# Substitutions in a minibinder against a STAS domain protein

The target was a STAS domain-containing protein from Natroniella sulfidigena, possibly a single domain of it.

Target sequence: MGVEVEKRNSRRVIISPEDKIDLSNSYGFEKKLQAAYEQGYDEIIVDFKDVERIDTSGLGKLLLFYKKLRERNGELQIINLTNDYIKRMFKIIKLNKIIKIEELEN

Starting minibinder, 65 residues: MSDAVVDLLIELAELAPRAPIEKVKETAKKYVDYYIEHSNLSDEEIDELKAFAENLVKFIREQRQ

Co-folded model of the target and the binder:
Amino acid sequence: MGVEVEKRNSRRVIISPEDKIDLSNSYGFEKKLQAAYEQGYDEIIVDFKDVERIDTSGLGKLLLFYKKLRERNGELQIINLTNDYIKRMFKIIKLNKIIKIEELEN
Amino acid sequence: MSDAVVDLLIELAELAPRAPIEKVKETAKKYVDYYIEHSNLSDEEIDELKAFAENLVKFIREQRQ
Repeated sequence: MGVEVEKRNSRRVIISPEDKIDLSNSYGFEKKLQAAYEQGYDEIIVDFKDVERIDTSGLGKLLLFYKKLRERNGELQIINLTNDYIKRMFKIIKLNKIIKIEELEN
Repeated sequence: MSDAVVDLLIELAELAPRAPIEKVKETAKKYVDYYIEHSNLSDEEIDELKAFAENLVKFIREQRQ
């Protein structure tokens, strides 16, 4: 009788914001990040597929949770960043040197 | 060095989009000066932090236009 051996792997979640991550809705985005963090996810992936706008409030939320995750050996990542304006903005501030961003590693 | 950049971004995000640009500049300078004084940064790291702070202020100004 074999007991299934449960391997302790990184716990991963994908959060898919709507078209904006700005002051008008950054609280909802923050709540999703906080809930995932509190549930013990080690890797939080933010899917930018539908994101057309982000402001400093939204950027601040990303960085806050990057720091929180790093403190417990986790990671915050960004995928599907296809919006050209946001890509340019993230390159100018060199966010890709802080957070793993799939589209900027090209 | 990446801690300094993250702290700067978080602090500036707390100023909200409406803070006067001069307050943003003052806050950025304050963080740069703090990290130069309290961290063992090389000259190259100091130049990098200063350039990042200048780019960040420019980005915030552009976003308000």

The target's site was mostly helical. It offered hydrophobic side chains (L59, L63, L64, M89, I92, I93 and I98) alongside T56, Y66 and the basic K67, R70 and R88, while loops added L23, I54, D55 and K94.

All complex structures and binding outcomes here were computed, not measured. Each candidate was made from the running best and compared with it. At first this was the starting design, a three-helix binder that could not be placed reliably on the target, so its contacts were unknown.

## 1. S2N/L9N/A13Q

Amide side chains replaced binder S2, in the N-terminal loop, and L9 and A13, in helix 1. With these substitutions, the binder was expected to bind about as tightly, and they were set aside.

N2 grazed target K97, N9 lay against target L63 and hydrogen-bonded to the backbone of I93, and Q13 met target T56 and L59. These contacts brought no evident advantage.

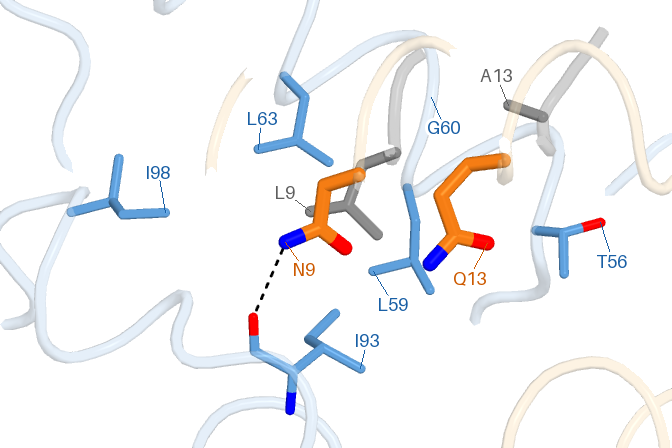
Binder A13Q and L9N, with old side chains in gray and new ones in orange, near target T56, L59, L63 and I93 in blue. In every panel, a dashed line is a polar contact in that particular model; the text counts only contacts that most of the models share.

## 2. V6W/D7E

In helix 1, V6 became a bulky aromatic and D7 a longer acid. Swapping in V6W/D7E gave a weaker predicted binder, which was dropped.

Its placement stayed uncertain. Tryptophan may have been too large, but its effect could not be separated from the glutamate's.

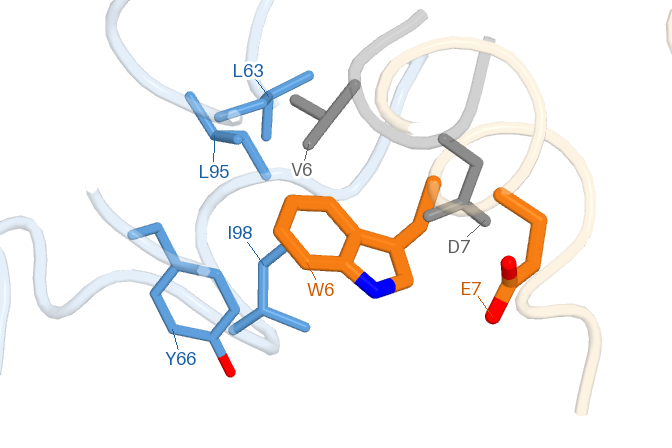
V6W and D7E near target L63, Y66 and I98, with the old binder laid onto the new pose.

## 3. V6A/I60T/Q63E

Binder V6 was shortened, while in helix 3 I60 became polar and Q63 acidic. When these were introduced, the computed verdict was essentially no change, and the starting design stayed.

No dependable contacts emerged to interpret.

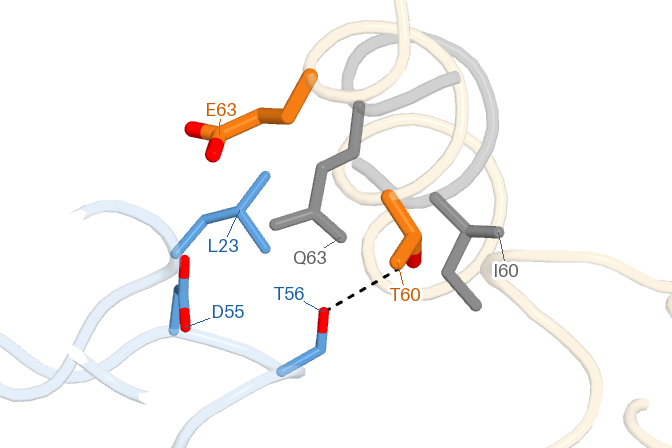
Q63E and I60T near target L23, D55 and T56, with the old binder laid onto the new pose.

## 4. V5I/I10V/E62D

In helix 1, V5 gained a carbon and I10 lost one; in helix 3, E62 became a shorter acid. For this set, binding was expected to hold, and it was not adopted.

I5 rested against target I98 and V10 against target L63, while D62 found no lasting partner. Such conservative changes probably altered the binder's surface little.

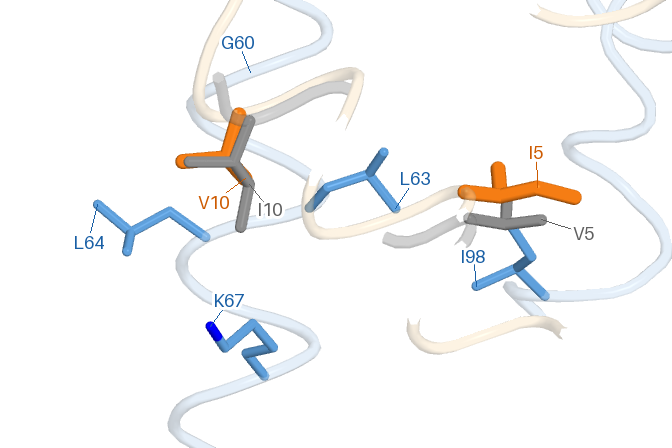
I10V and V5I near target L63, K67 and I98.

## 5. D3E/F59Y

This candidate lengthened D3 in helix 1 and added a hydroxyl to F59 in helix 3. Compared with the running best, it produced roughly equivalent predicted binding and was set aside.

The binder's position remained unresolved.

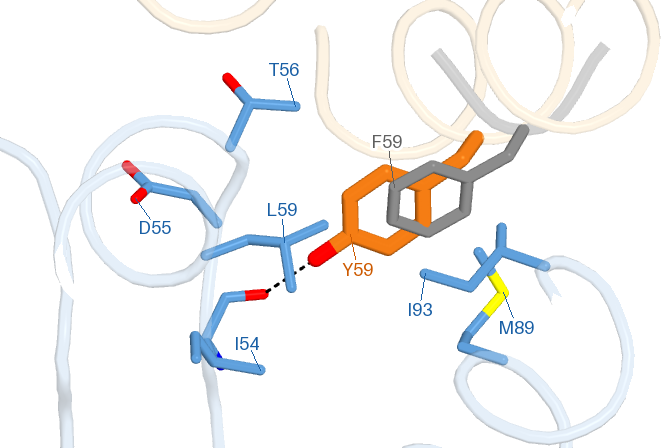
F59Y near target T56, L59, M89 and I93.

## 6. L9M/I10S/P17I

Helix 1 received a flexible methionine at 9 and a small polar serine at 10, and loop residue P17 became isoleucine. Predicted binding deteriorated versus the running best, which stayed.

No contacts could be trusted. Losing hydrophobic bulk at 10 or loop rigidity at 17 may have contributed.

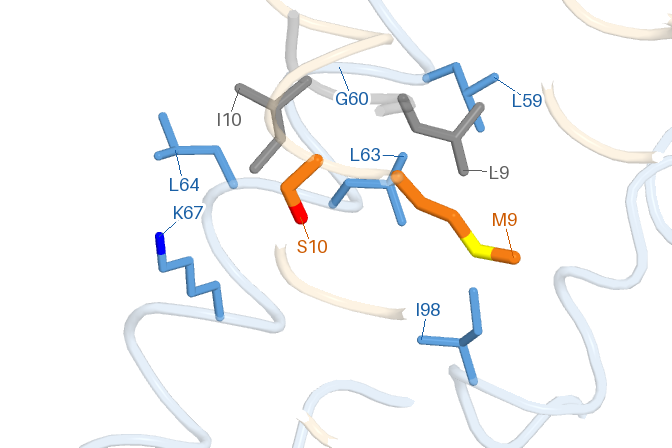
L9M and I10S near target L59, L63 and K67.

## 7. E48R/E62A

Two acids in helix 3 were replaced, one by a base and one by alanine. With E48R/E62A, the binder was expected to bind about as tightly as before, and neither was kept.

Making the binder less negative did not settle its placement.

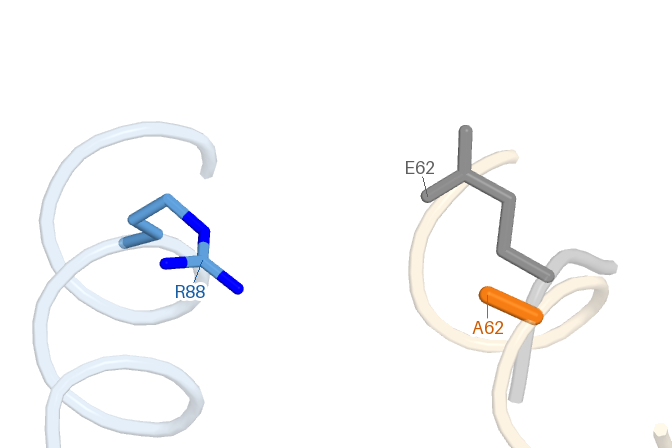
E62A near target R88.

## 8. L9I/A13T

Binder L9 and A13 both became beta-branched, a shape helices generally favor less. Swapping these in left predicted binding much like that of the running best, which was retained.

The complex was too uncertain to show why.

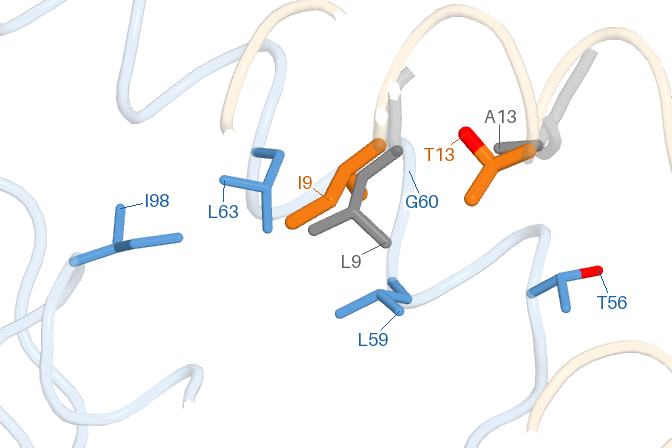
L9I and A13T near target T56, L59 and L63.

## 9. S2Q/Q63L

Binder S2 grew to glutamine, and Q63, near the end of helix 3, became leucine. Once these were introduced, the computed verdict was impaired binding, and both were discarded.

There was no reliable geometry to explain the loss.

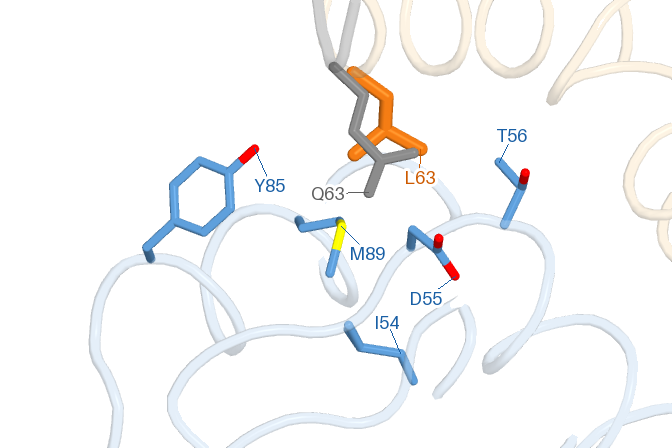
Q63L near target I54, D55, T56 and M89.

## 10. I10V/K30R

I10V returned, paired with an exchange of one base for another in helix 2. For this pair, the prediction was that binding would hold, and the running best stood.

Placement was again unclear, but together with candidate 4 this suggested that the starting design tolerated valine at 10.

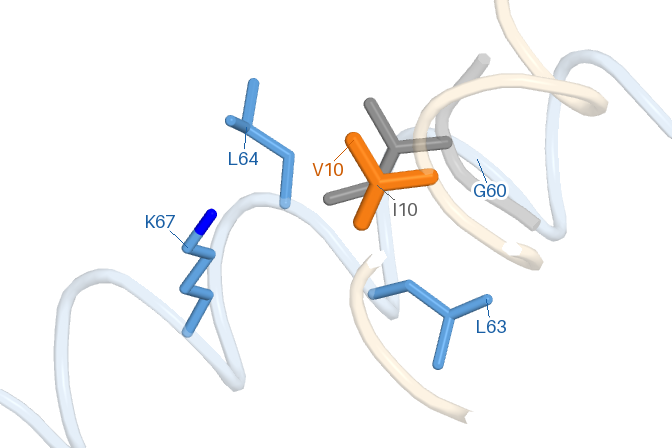
I10V near target L63, L64 and K67.

## 11. S2G/V6R

Binder S2 lost its side chain, and V6 became long and positively charged. Against the running best, S2G/V6R produced looser modelled binding and was dropped.

Arginine might have been repelled by target K67 and R70, although without a settled pose this remained conjecture.

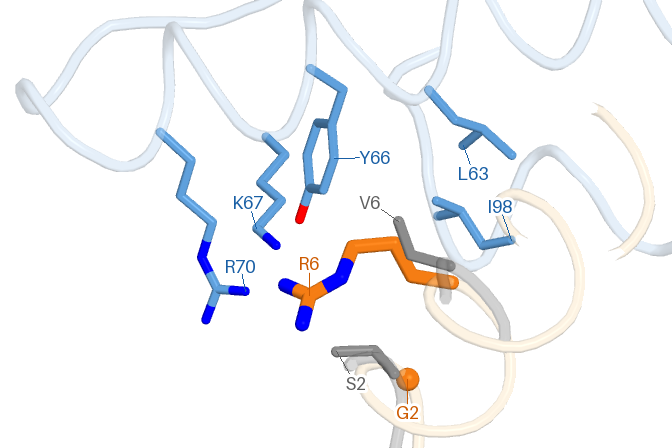
V6R and S2G near target Y66, K67, R70 and I98.

## 12. L56M/F59L

In the binder's helix 3, L56 became unbranched and F59 gave up its ring for a smaller aliphatic side chain. Predicted binding improved, and L56M/F59L became the running best.

The binder now had a definable position. M56 touched target T56, while binder L59 had no consistent target partner. Reshaping this hydrophobic face may have helped the helices seat, though neither substitution was tested alone.

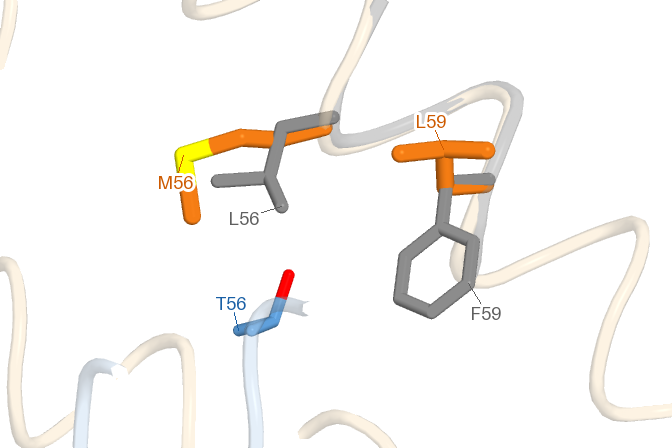
F59L and L56M with target T56, the old binder laid onto the new pose.

## 13. M1L/A13L/Y31V

Binder M1 had lain against target K94 and I98, A13 had met target T56, and Y31 in helix 2 had brushed target I93. With M1L/A13L/Y31V, the binder was expected to bind less tightly, and the set was rejected.

The pose became uncertain again. Leucine may have crowded position 13, or losing the tyrosine may have loosened the helical bundle.

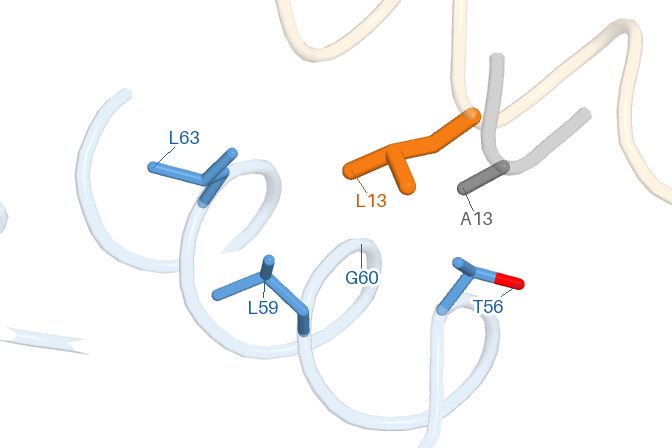
A13L near target T56, L59, G60 and L63.

## 14. D7N/A13P/F52L

Binder D7 had formed a salt bridge with target K67, A13 had touched target T56, and F52 had covered target M89 and I93. Swapping in D7N/A13P/F52L yielded a weaker predicted binder, which was not kept.

No reliable placement survived. Proline tends to break helices, asparagine lacks the charge for a salt bridge, and leucine offers less surface than phenylalanine; any of these could have mattered.

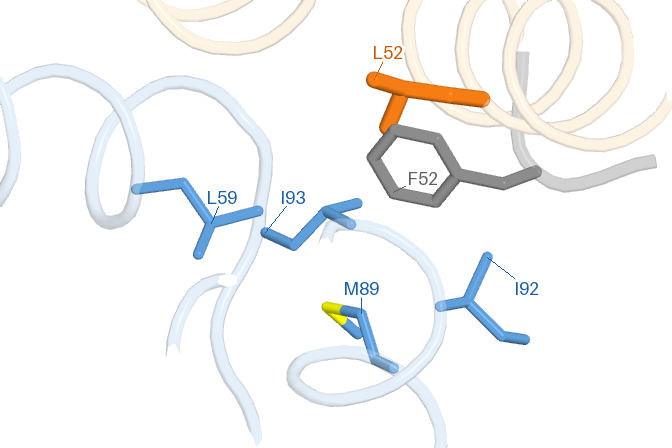
F52L near target M89, I92 and I93.

## 15. I10A/A16E

In helix 1, I10 had leaned on target L63 and K67, while A16 had no regular partner. When I10A/A16E was introduced, the computed verdict was impairment, and the running best stayed.

The binder lost its defined position. As in candidate 6, a small residue at 10 may have supplied too little hydrophobic surface, though the added charge could also have hurt.

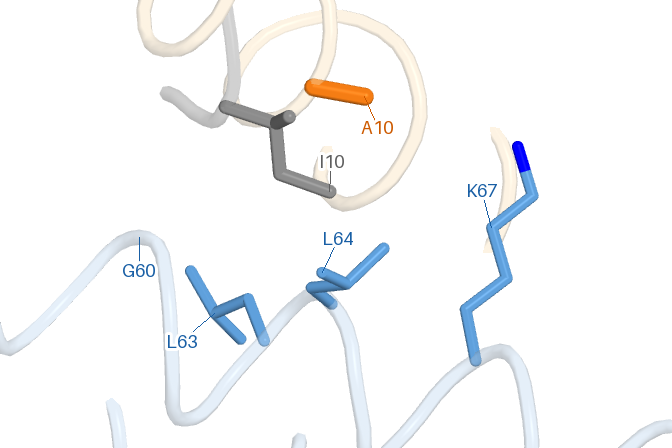
I10A near target L63, L64 and K67.

## 16. M1P/V6I/Q63M

Binder M1 had contacted target K94 and I98, and V6 target L63, Y66 and K67. Q63 had touched target L23 and hydrogen-bonded to D55. For M1P/V6I/Q63M, binding was expected to rise sharply, and this became the running best.

The pose shifted. P1 sat on target I98, I6 against target Y66, K67 and I98, and M63 among target I54, D55, T56 and M89. Binder A16, F52 and N55 gained contacts with target T56, I98 and I93, respectively. Binder Y35 and E48 left target K94 and I92, and the salt bridge from binder E45 to K94 was lost.

Better nonpolar fit at both ends of the interface plausibly outweighed the lost polar bonds, but no single substitution could be credited.

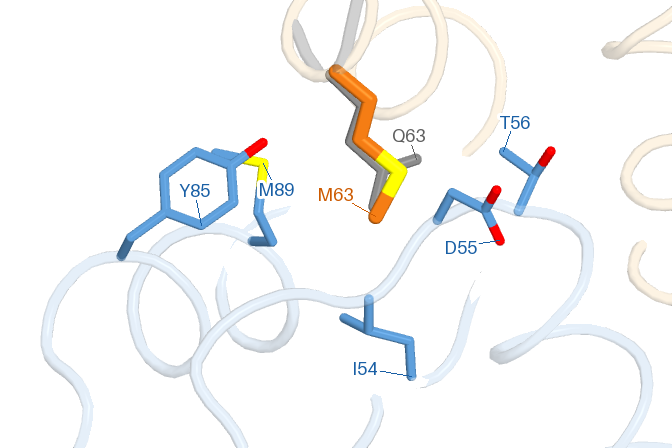
Q63M near target I54, D55, T56 and M89, with the old binder laid onto the new pose.

## 17. P1M/A13H

Binder P1, which had rested on target I98, reverted to methionine, and A13, beside target T56, became histidine. Compared with the running best, this produced far looser predicted binding and was discarded.

The binder could no longer be placed with confidence. Histidine may not have fitted where alanine did, although glutamine and threonine had been tolerated there before the pose settled. Losing the proline was another possible cause.

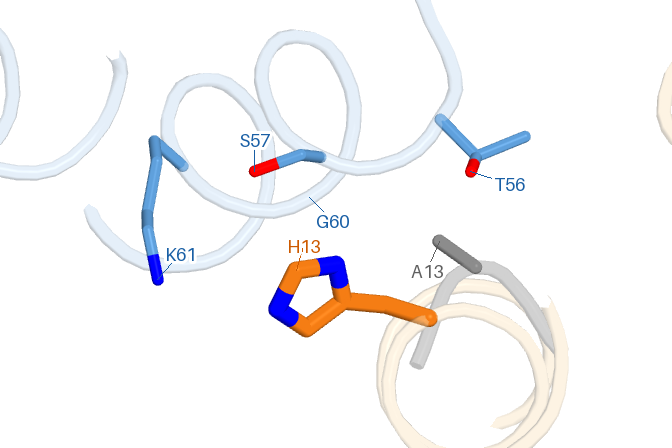
A13H near target T56, S57, G60 and K61.

## 18. P1L/D7E/N55H

Binder P1 had touched target I98, D7 had paired with target K67, and N55 in helix 3 had met target I93. With P1L/D7E/N55H, predicted binding deteriorated greatly, and the running best was retained.

L1 still reached target I98 and E7 kept the salt bridge. H55 contacted target I92, I93 and K94 and hydrogen-bonded to the I92 backbone. Binder F52 gained target K94, while E62 lost target M89 and M63 lost target I54. The end of helix 3 may have eased away, but the contacts did not explain so large a loss.

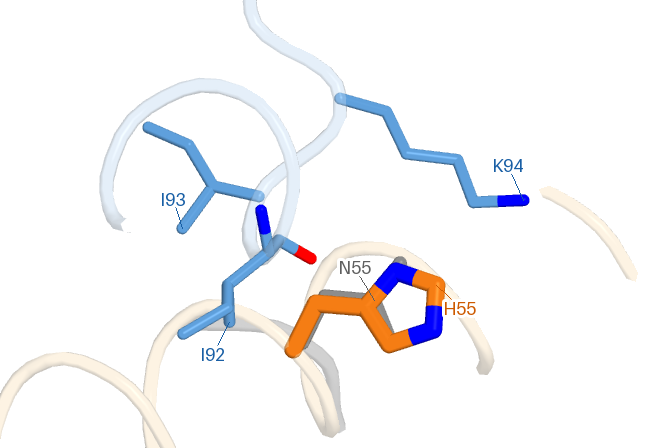
N55H near target I92, I93 and K94.

## 19. D33K/F52Y/K58R

Binder D33 in helix 2 had no persistent target contact, whereas F52 had touched target I98 and K58 target I92. With D33K/F52Y/K58R, the binder was expected to bind about as tightly, and the set was not carried forward.

K33 stayed out of the interface, Y52 met target K94 instead, and R58 remained on target I92, whose backbone gained a hydrogen bond from binder N55. The two interface substitutions probably preserved enough of the original chemistry to matter little.

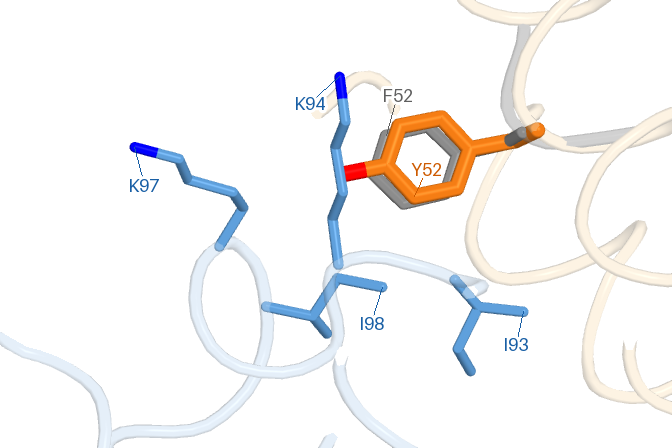
F52Y near target I93, K94, K97 and I98.

## The final design and what the target wants

The overall best was candidate 16, carrying M1P/V6I/L56M/F59L/Q63M. It was predicted to bind far better than the starting design, with a confidently modelled interface.

Final sequence: PSDAVIDLLIELAELAPRAPIEKVKETAKKYVDYYIEHSNLSDEEIDELKAFAENMVKLIREMRQ

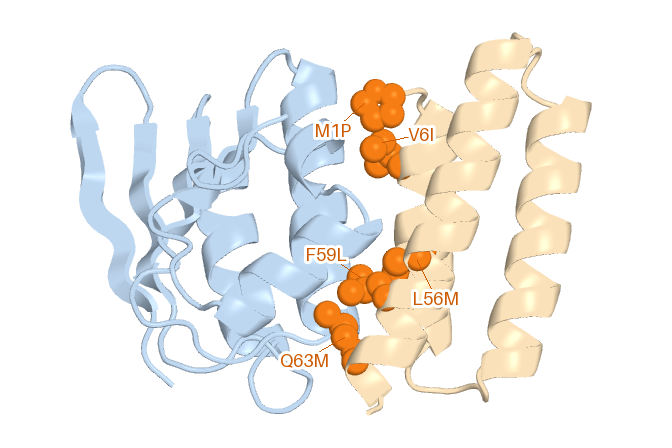
The whole final complex, with the target in pale blue, the binder in pale orange and side chains that differ from the start as orange spheres.

The predictions favored a largely aliphatic face built from binder helices 1 and 3. At the N-terminus and along helix 1, this meant proline at 1 against target I98, isoleucine at 6 against target Y66, K67 and I98, medium hydrophobic residues at 9 and 10 over target L63, and alanines at 13 and 16 beside target T56.

Along helix 3, they favored an aromatic at 52 near target I98, methionine at 56 on target L59, leucine at 59 across target M89, I92 and I93, and methionine at 63 reaching target I54, D55, T56 and M89. Binder N55 and K58 added contacts with target I93 and I92. Acids complemented the site's basic residues, with binder D3, D7 and E62 forming salt bridges to target R70, K67 and R88, respectively.

The predictions disfavored candidates with tryptophan or arginine at 6, serine or alanine at 10, leucine, proline or histidine at 13, or replacements for P1 or D7. Because substitutions always came in groups, each of these cautions remained an inference. Extra hydrogen bonds to the target backbone did not coincide with better predicted binding; both advances came with reshaped nonpolar side chains.